# Designing a Minibinder for the Chaperone SecB

The target is SecB, a preprotein translocase subunit from Verrucomicrobiota; SecB proteins are chaperones that keep newly made preproteins ready for export. The binder is a single chain of 85 residues. The site poses a mixed chemical problem: acidic side chains, a stretch of strand with backbone groups to satisfy, and loops rich in proline, alanine and leucine. One small surface must answer all three.

Target sequence: MTPSPLQLERHFFSKVQIDAGPANKPGVANALLCEMEIGQAVEEPKRFQVVLRLKLQSPPDNTASYTGEIHAVGLFKVVNGWPEERIGDLVEANGAAFLYGCIREMVLNVTSRGPWPAVTLGAVTFVQPKTKPANSASAALLPQEAGKS

Starting binder sequence: MRKLIAYLLDLDTGEPSEQTVYLDEDGKNIHVEFDGKTESLPLTPENRIIQQAMKEFLEGKNFRKVIQFTTEDGKAYRAWIWEER

On SecB, the strand residues run from Leu32 to Gln40 and include Glu35 and Glu37, with the basic Arg53 close by. A helix supplies Gly88, Asp89 and Glu92. The loops contribute Phe126 to Thr131 and a greasier run from Ser136 to Glu145.

Every effect on binding described here rests on a computed score of the interface, not on an experiment, and the structures are computed too. Each round tests its mutations on the best design so far, called the template. A mutation enters the template only if the design carrying it is predicted to bind better.

## Round 1: p.Ile50Val

Under p.Ile50Val, the interface with SecB is predicted to become neither stronger nor weaker. The template stays as it is. Position 50 lies in the binder's helix 1, and the mutation trims one nonpolar side chain to a slightly smaller one. Neither design yields a pose reliable enough to list contacts, so the mildness of the change is the only available clue.

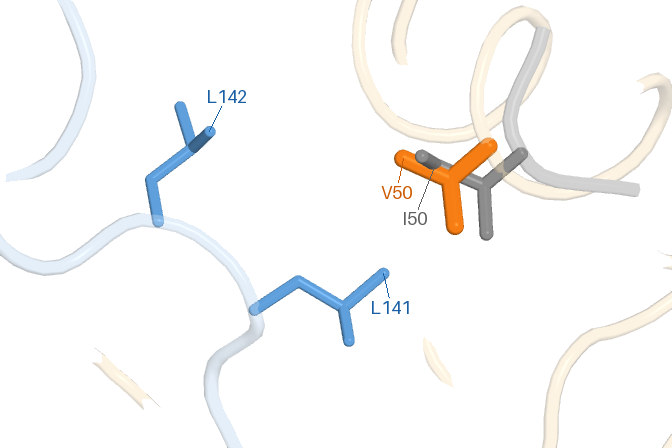
Close-up of p.Ile50Val, with the old side chain gray, the new one orange, and SecB Leu141 and Leu142 blue. In every panel, a dashed line is a polar contact in that particular model; the discussion ignores those that don't recur across predictions.

## Round 2: p.Pro42Arg

Judged against the template, p.Pro42Arg is predicted to confer diminished binding to SecB, and it is not kept. Position 42 is in a binder loop. The mutation replaces a rigid, nonpolar residue with a long, positively charged one. With no trustworthy pose before or after, the contacts cannot explain the loss.

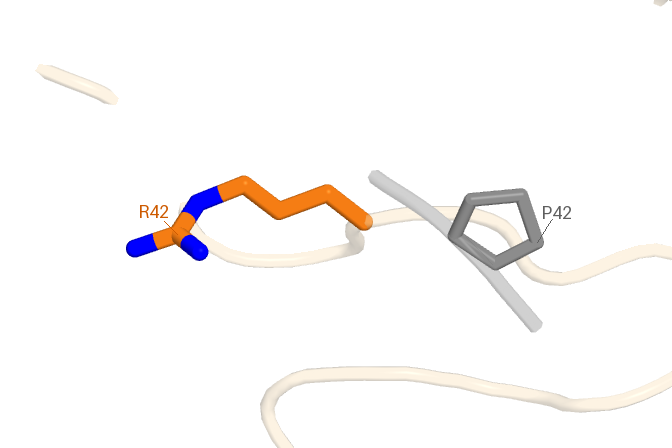
Close-up of p.Pro42Arg, with the old binder laid onto the new pose; no SecB residue is close enough to be drawn.

## Round 3: p.Pro42Thr and p.Arg78Met

Swap in p.Pro42Thr and p.Arg78Met together, and the design is predicted to end up a weaker binder. The template is unchanged. Thr42 puts a small polar residue in the loop, while Met78, in strand 6, removes a positive charge. The interface is still not modelled with confidence, and the round cannot say which mutation does the harm.

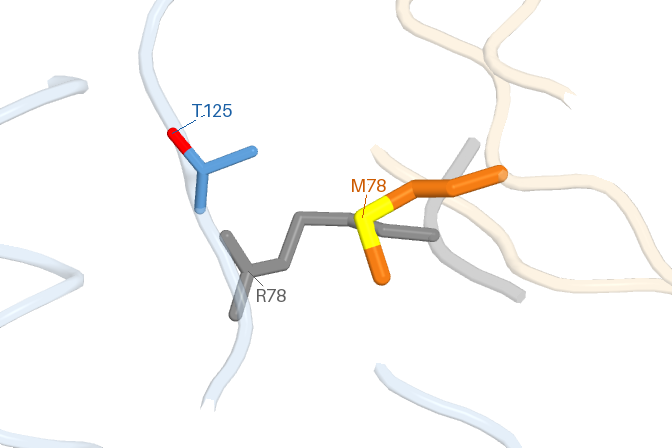
Close-up of p.Arg78Met, with the old binder laid onto the new pose and SecB Thr125 drawn.

## Round 4: p.Leu8Met and p.Arg64Ile

The variant with p.Leu8Met and p.Arg64Ile shows reduced predicted binding to SecB, so neither mutation is carried forward. Leu8 sits in strand 1 and Arg64 in strand 5. The first mutation exchanges one nonpolar side chain for another; the second gives up a charge. Losing that charge may matter near an acidic surface, but no dependable contacts exist to test the idea, and the two effects are not separated.

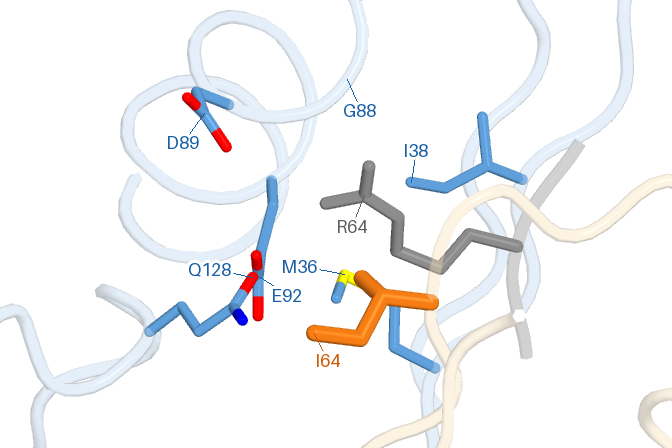
Close-up of p.Arg64Ile, with SecB Met36, Ile38, Gly88, Asp89, Glu92 and Gln128 drawn.

## Round 5: p.Tyr7Phe

Under p.Tyr7Phe, the interface is predicted to hold level, neither stronger nor weaker, and the template stands. This strand 1 mutation removes only a hydroxyl group and keeps the aromatic ring. The similarity of the two side chains fits the result, though the poses remain too uncertain to show what either one touches.

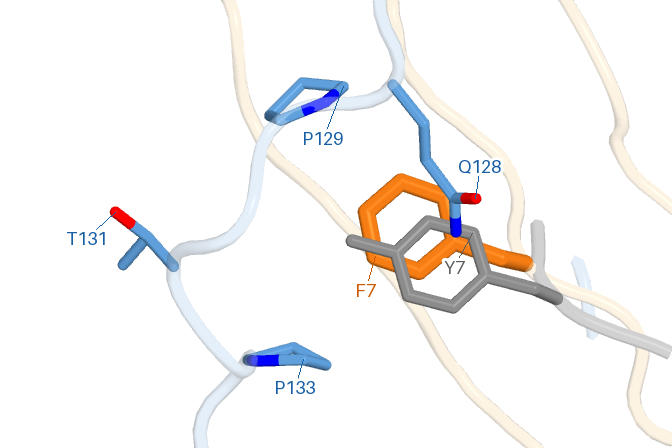
Close-up of p.Tyr7Phe, with SecB Gln128, Pro129, Thr131 and Pro133 drawn.

## Round 6: p.Lys61Tyr and p.Lys65Leu

Judged against the template, p.Lys61Tyr and p.Lys65Leu together are predicted to confer diminished binding. The template keeps both lysines. Position 61 is in a loop and position 65 in strand 5, so the pair removes two positive charges at once. That is a plausible handicap against SecB's acidic residues, but without a reliable pose the contacts neither confirm it nor divide the blame.

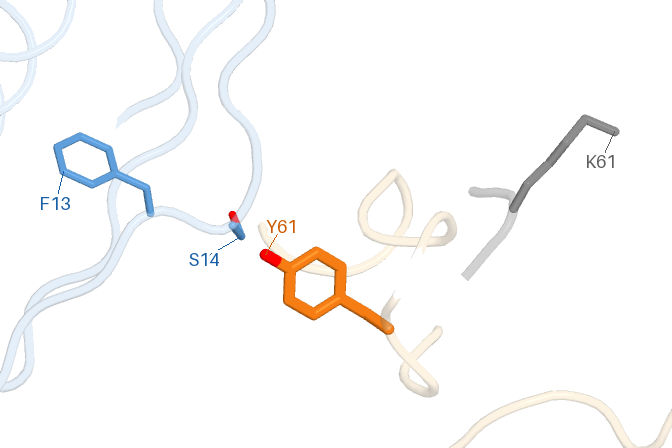
Close-up of p.Lys61Tyr, with the old binder laid onto the new pose and SecB Phe13 and Ser14 drawn.

## Round 7: p.Gly60Lys

Swap in p.Gly60Lys, and the design is predicted to end up a stronger binder; it becomes the new template. Position 60 belongs to helix 1, where glycine has no side chain to offer. The modelled complex now has a confident pose, in which Lys60 forms a salt bridge with SecB Glu37. It also sits near SecB Arg53, a like charge. The attraction to Glu37 probably outweighs that repulsion.

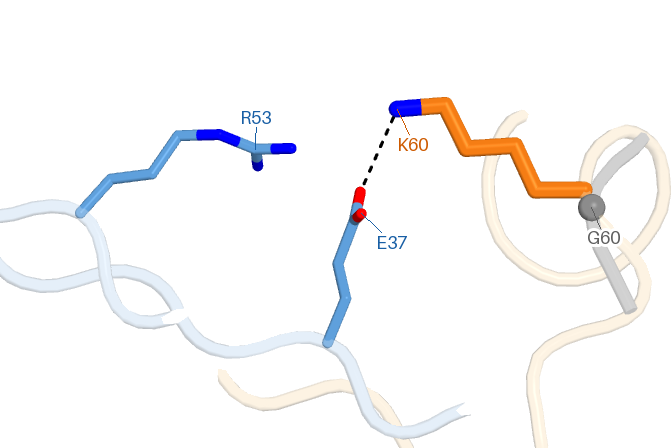
Close-up of p.Gly60Lys, with SecB Glu37 and Arg53 drawn.

## Round 8: p.Ile67Tyr

The p.Ile67Tyr variant shows greatly reduced predicted binding to SecB, and the template is retained. Ile67, in strand 5, rests against SecB Glu35. With Tyr67 the pose is no longer trustworthy, so no replacement contact can be named. The larger tyrosine may simply not fit where isoleucine does.

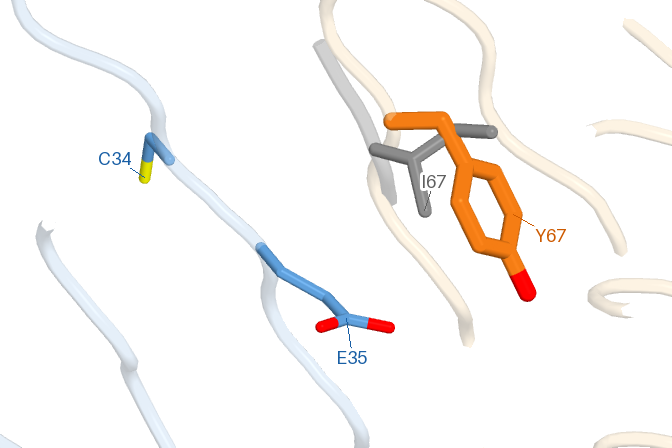
Close-up of p.Ile67Tyr, with the variant laid onto the earlier design's pose and SecB Cys34 and Glu35 drawn.

## Round 9: p.Leu9Glu and p.Phe63Tyr

Under p.Leu9Glu and p.Phe63Tyr, the interface is predicted to become neither stronger nor weaker. The template does not change. In strand 1, residue 9 lies against SecB Pro129 as either leucine or glutamate. In strand 5, residue 63 keeps its backbone-to-backbone hydrogen bond with SecB Ile38 and its packing against Ile38, Gly39, Gln40, Phe48 and Gly88. Contacts that persist this fully fit a level result.

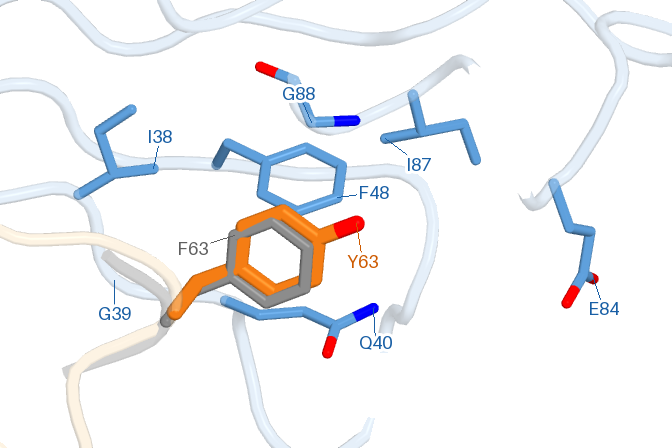
Close-up of p.Phe63Tyr, with SecB Ile38, Gly39, Gln40, Phe48, Glu84, Ile87 and Gly88 drawn.

## Round 10: p.Ser17Val and p.Lys65Phe

Judged against the template, p.Ser17Val and p.Lys65Phe together are predicted to confer greatly diminished binding, and both are set aside. In the template, the Ser17 side chain in strand 2 hydrogen-bonds to the backbone of SecB Leu141 and packs against Pro143. Lys65, in strand 5, forms salt bridges with SecB Glu35 and Glu37, despite Arg53 nearby. The variant has no reliable pose. Both replacements are nonpolar and can make neither kind of polar contact, which may explain the drop, though not each one's share.

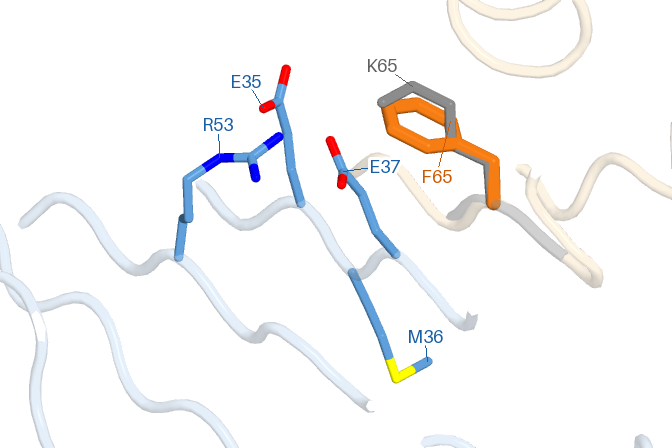
Close-up of p.Lys65Phe, with SecB Glu35, Met36, Glu37 and Arg53 drawn.

## Round 11: p.Tyr7His

Swap in p.Tyr7His, and the design is predicted to bind just like the template, which therefore stays. Tyr7 packs against SecB Gln128 and Pro129 and hydrogen-bonds to the backbone of Pro129. His7 hydrogen-bonds to Gln128 instead. Elsewhere, the binder's Trp80 gains packing on Pro129, while Val32 and Phe34 let go of Ala139 and Ala137. One polar contact replacing another may account for the balance.

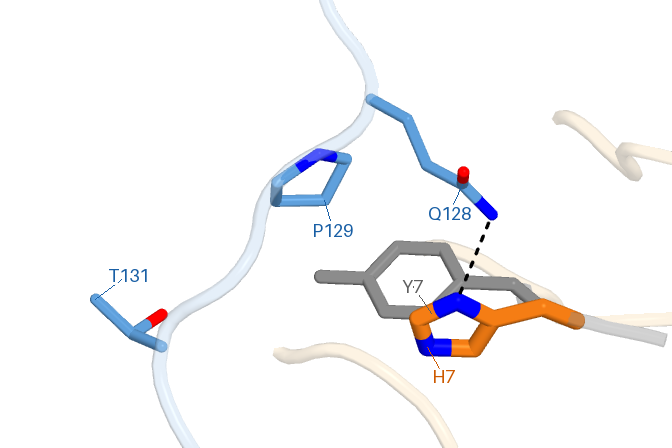
Close-up of p.Tyr7His, with SecB Gln128, Pro129 and Thr131 drawn.

## Round 12: p.Asp10Asn

The p.Asp10Asn variant shows unchanged predicted binding to SecB, and Asp10 remains in the template. This strand 1 residue packs against SecB Pro143; as asparagine it only grazes it. Meanwhile the binder's Tyr7 gains a hydrogen bond to the backbone of Thr131, and Trp80 gains packing on Pro129. Proline's side chain is uncharged, so losing a charge beside it probably costs little.

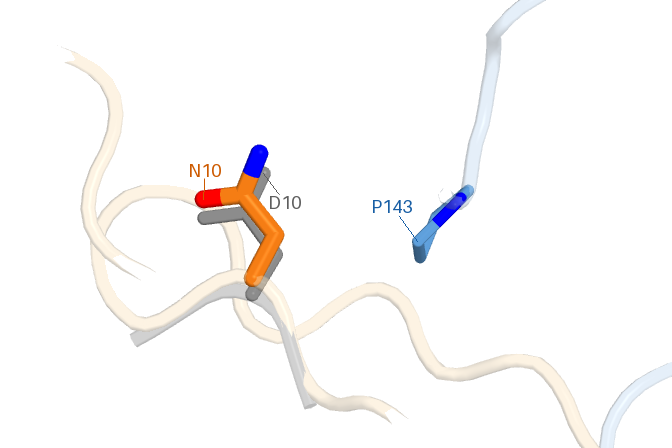
Close-up of p.Asp10Asn, with SecB Pro143 drawn.

## Round 13: p.Glu39Pro and p.Leu41Phe

Under p.Glu39Pro and p.Leu41Phe, the interface is predicted to become weaker, so the template is kept. Glu39, in strand 4, packs on SecB Ala139, whereas Pro39 makes only slight contact with Pro143. In the neighboring loop, Phe41 keeps the Leu141 contact and adds Leu142 and Pro143. But the whole pose shifts: Gln19, Val32 and Glu46 lose contacts, while Asn47 and Gln68 gain some. The added aromatic packing evidently does not make up for the rest, and the two mutations cannot be judged separately.

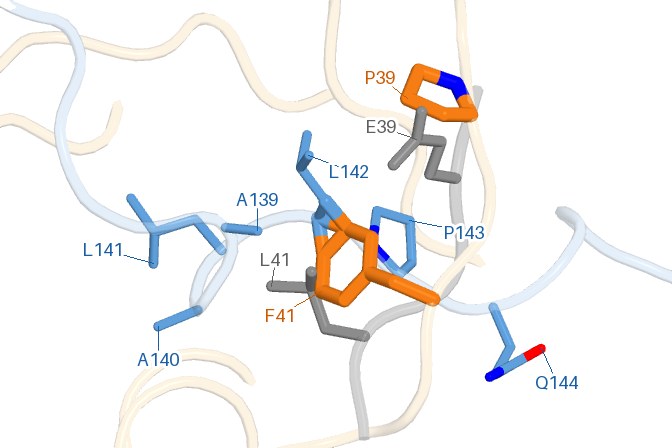
Close-up of p.Leu41Phe and p.Glu39Pro, with SecB Ala139, Ala140, Leu141, Leu142, Pro143 and Gln144 drawn.

## Round 14: p.Trp80Arg

Judged against the template, p.Trp80Arg is predicted to confer greatly improved binding to SecB, and it joins the template. Trp80, in strand 6, packs on SecB Glu92 and Gln128 and hydrogen-bonds to Glu92. Arg80 gives up Gln128 but keeps its packing on Glu92 and adds a salt bridge. Pairing a positive charge with this acid is the likely source of the gain. Nearby, Arg78 loses a hydrogen bond to the backbone of Thr125, and Glu18 comes to rest on Thr131.

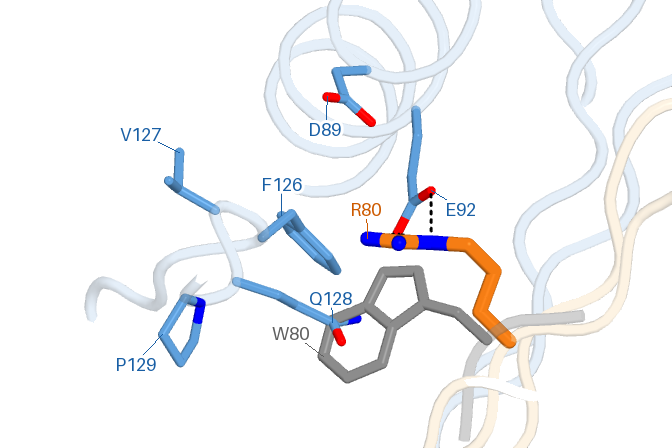
Close-up of p.Trp80Arg, with SecB Asp89, Glu92, Phe126, Val127, Gln128 and Pro129 drawn.

## Round 15: p.Glu15Leu and p.Arg78Tyr

Swap in p.Glu15Leu and p.Arg78Tyr, and the design is predicted to end up a stronger binder; both mutations enter the template. Residue 15, in strand 2, has no lasting contact with SecB in either form. In strand 6, Arg78 packs on SecB Gln128, and Tyr78 does the same while adding a hydrogen bond to Glu92. The binder's Gln68 also gains packing on Cys34. The new polar contact makes Tyr78 the likelier contributor, but the pair is not tested apart.

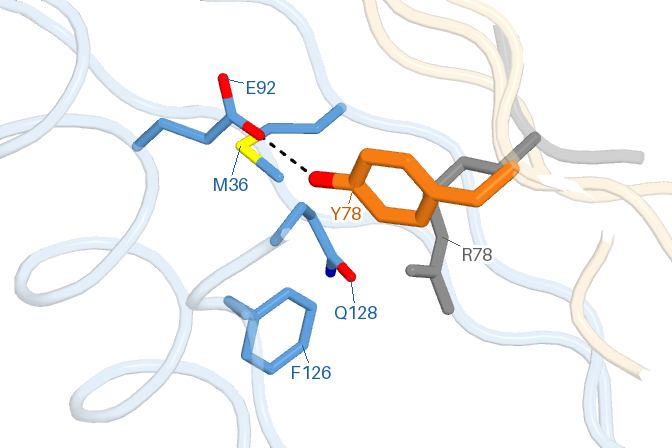
Close-up of p.Arg78Tyr, with SecB Met36, Glu92, Phe126 and Gln128 drawn.

## Round 16: p.Glu56Pro and p.Tyr78Phe

The variant with p.Glu56Pro and p.Tyr78Phe shows greatly reduced predicted binding to SecB. The template keeps Glu56 and Tyr78. Glu56, in helix 1, sits near the like charges of SecB Glu35 and Glu37, so replacing it relieves some repulsion; yet proline is a poor helix former. Phe78 still packs on Gln128 but lacks the hydroxyl, and the hydrogen bond to Glu92 disappears. Either change could be responsible.

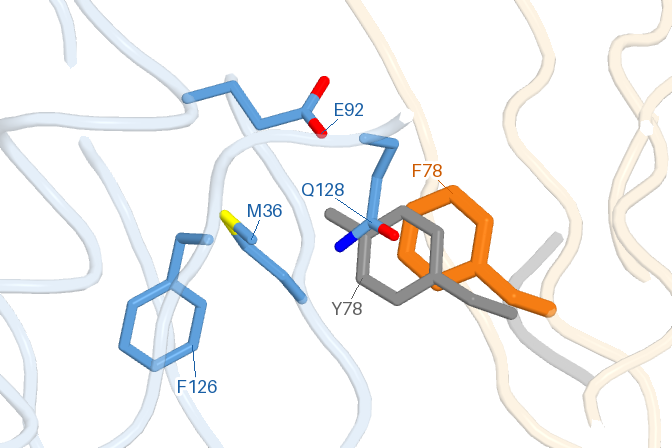
Close-up of p.Tyr78Phe, with SecB Met36, Glu92, Phe126 and Gln128 drawn.

## Round 17: p.Pro16Ala

Under p.Pro16Ala, the interface is predicted to become weaker, and Pro16 stays in the template. In strand 2, Pro16 packs on SecB Thr131. The smaller Ala16 has only faint contacts with Thr131, Lys132, Pro133 and Pro143. Ser17 and Gln19 gain hydrogen bonds to the backbones of Leu141 and Ala140, but Tyr7 and Glu18 lose Thr131, and Arg64 loses Asp89. The reduced nonpolar surface at position 16 may start this loosening.

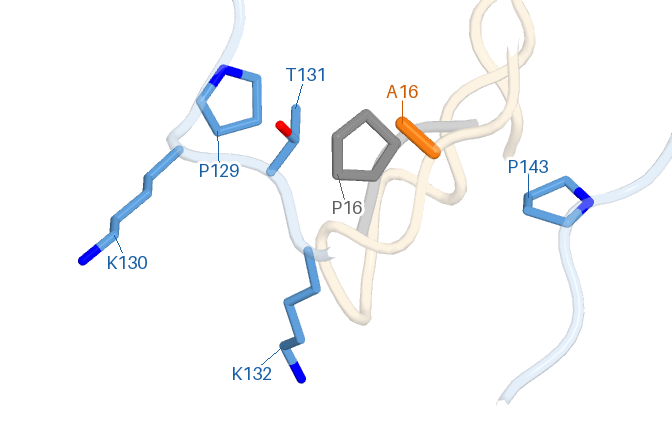
Close-up of p.Pro16Ala, with SecB Pro129, Lys130, Thr131, Lys132 and Pro143 drawn.

## Round 18: p.Tyr78Val

Judged against the template, p.Tyr78Val is predicted to confer greatly diminished binding, so Tyr78 remains. Val78 keeps neither the hydrogen bond to SecB Glu92 nor the packing on Gln128. The pose shifts, and Tyr7 loses its contacts with Gln128 and Pro129; Arg64 moving onto Glu92 and Arg80 onto Gln128 do not compensate. Valine is smaller and has no polar group, which fits the loss of both contacts.

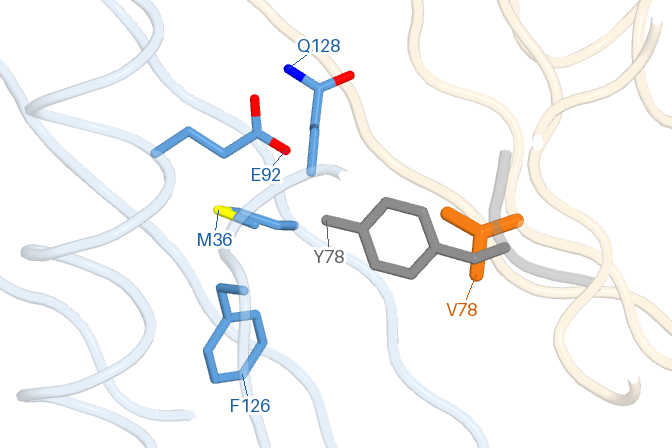
Close-up of p.Tyr78Val, with SecB Met36, Glu92, Phe126 and Gln128 drawn.

## Round 19: p.Ser17Val

Swap in p.Ser17Val, and the design is predicted to end up a much weaker binder; the template keeps Ser17. In this template, Ser17 only brushes SecB Thr131, while Val17 packs on Ala139. That local gain comes with losses elsewhere: Arg64 leaves Asp89, Gln68 leaves Cys34, and Arg80 no longer packs on Glu92. The local contacts alone do not explain so large a drop.

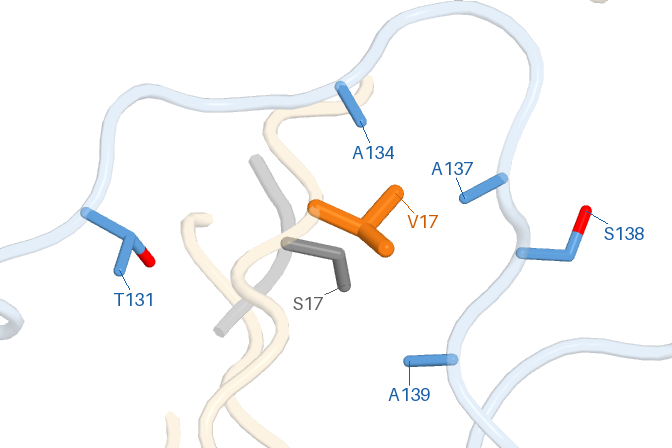
Close-up of p.Ser17Val, with SecB Thr131, Ala134, Ala137, Ser138 and Ala139 drawn.

## The Final Design

The best design is the template that emerges from round 15, carrying Leu15, Lys60, Tyr78 and Arg80. It is predicted to bind far better than the starting binder, through a confidently modelled interface.

Final binder sequence: MRKLIAYLLDLDTGLPSEQTVYLDEDGKNIHVEFDGKTESLPLTPENRIIQQAMKEFLEKKNFRKVIQFTTEDGKAYYARIWEER

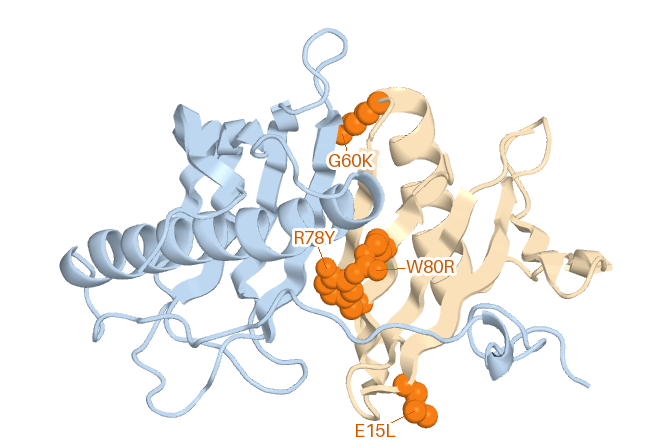
The whole final complex, with SecB pale blue, the binder pale orange, and the side chains that differ from the start shown as orange spheres.

## What SecB Wants from a Binder

The predictions favor positive charge opposite SecB's acids. Lys60 facing Glu37 and Arg80 facing Glu92 each help as single mutations. Lys65, between Glu35 and Glu37, and Arg64, which reaches Asp89 and Glu92, look valuable too. Their nonpolar replacements appear only in weaker designs, though always beside another mutation.

Strand 5 is the backbone of the interface: residues 63, 64, 66 and 68 pair with SecB's strand from Cys34 to Ile38. Here position 67 favors isoleucine over the bulkier tyrosine, while position 63 seems to accept either phenylalanine or tyrosine.

Position 78 favors an aromatic side chain that can also hydrogen-bond. Tyrosine serves both Gln128 and Glu92, and valine alone is much worse. How much the hydroxyl matters by itself stays open, because phenylalanine is tried only alongside Pro56.

Along the loops, the predictions favor a small polar serine at position 17 and proline at positions 16 and 42. Position 7 tolerates tyrosine, phenylalanine or histidine, and positions 10 and 50 accept conservative changes.

What to avoid is nonpolar bulk added for its own sake. Val17 and Phe41 both gain local packing, yet the designs that carry them are predicted to bind less well. A new contact is worth having only if the rest of the interface stays in place.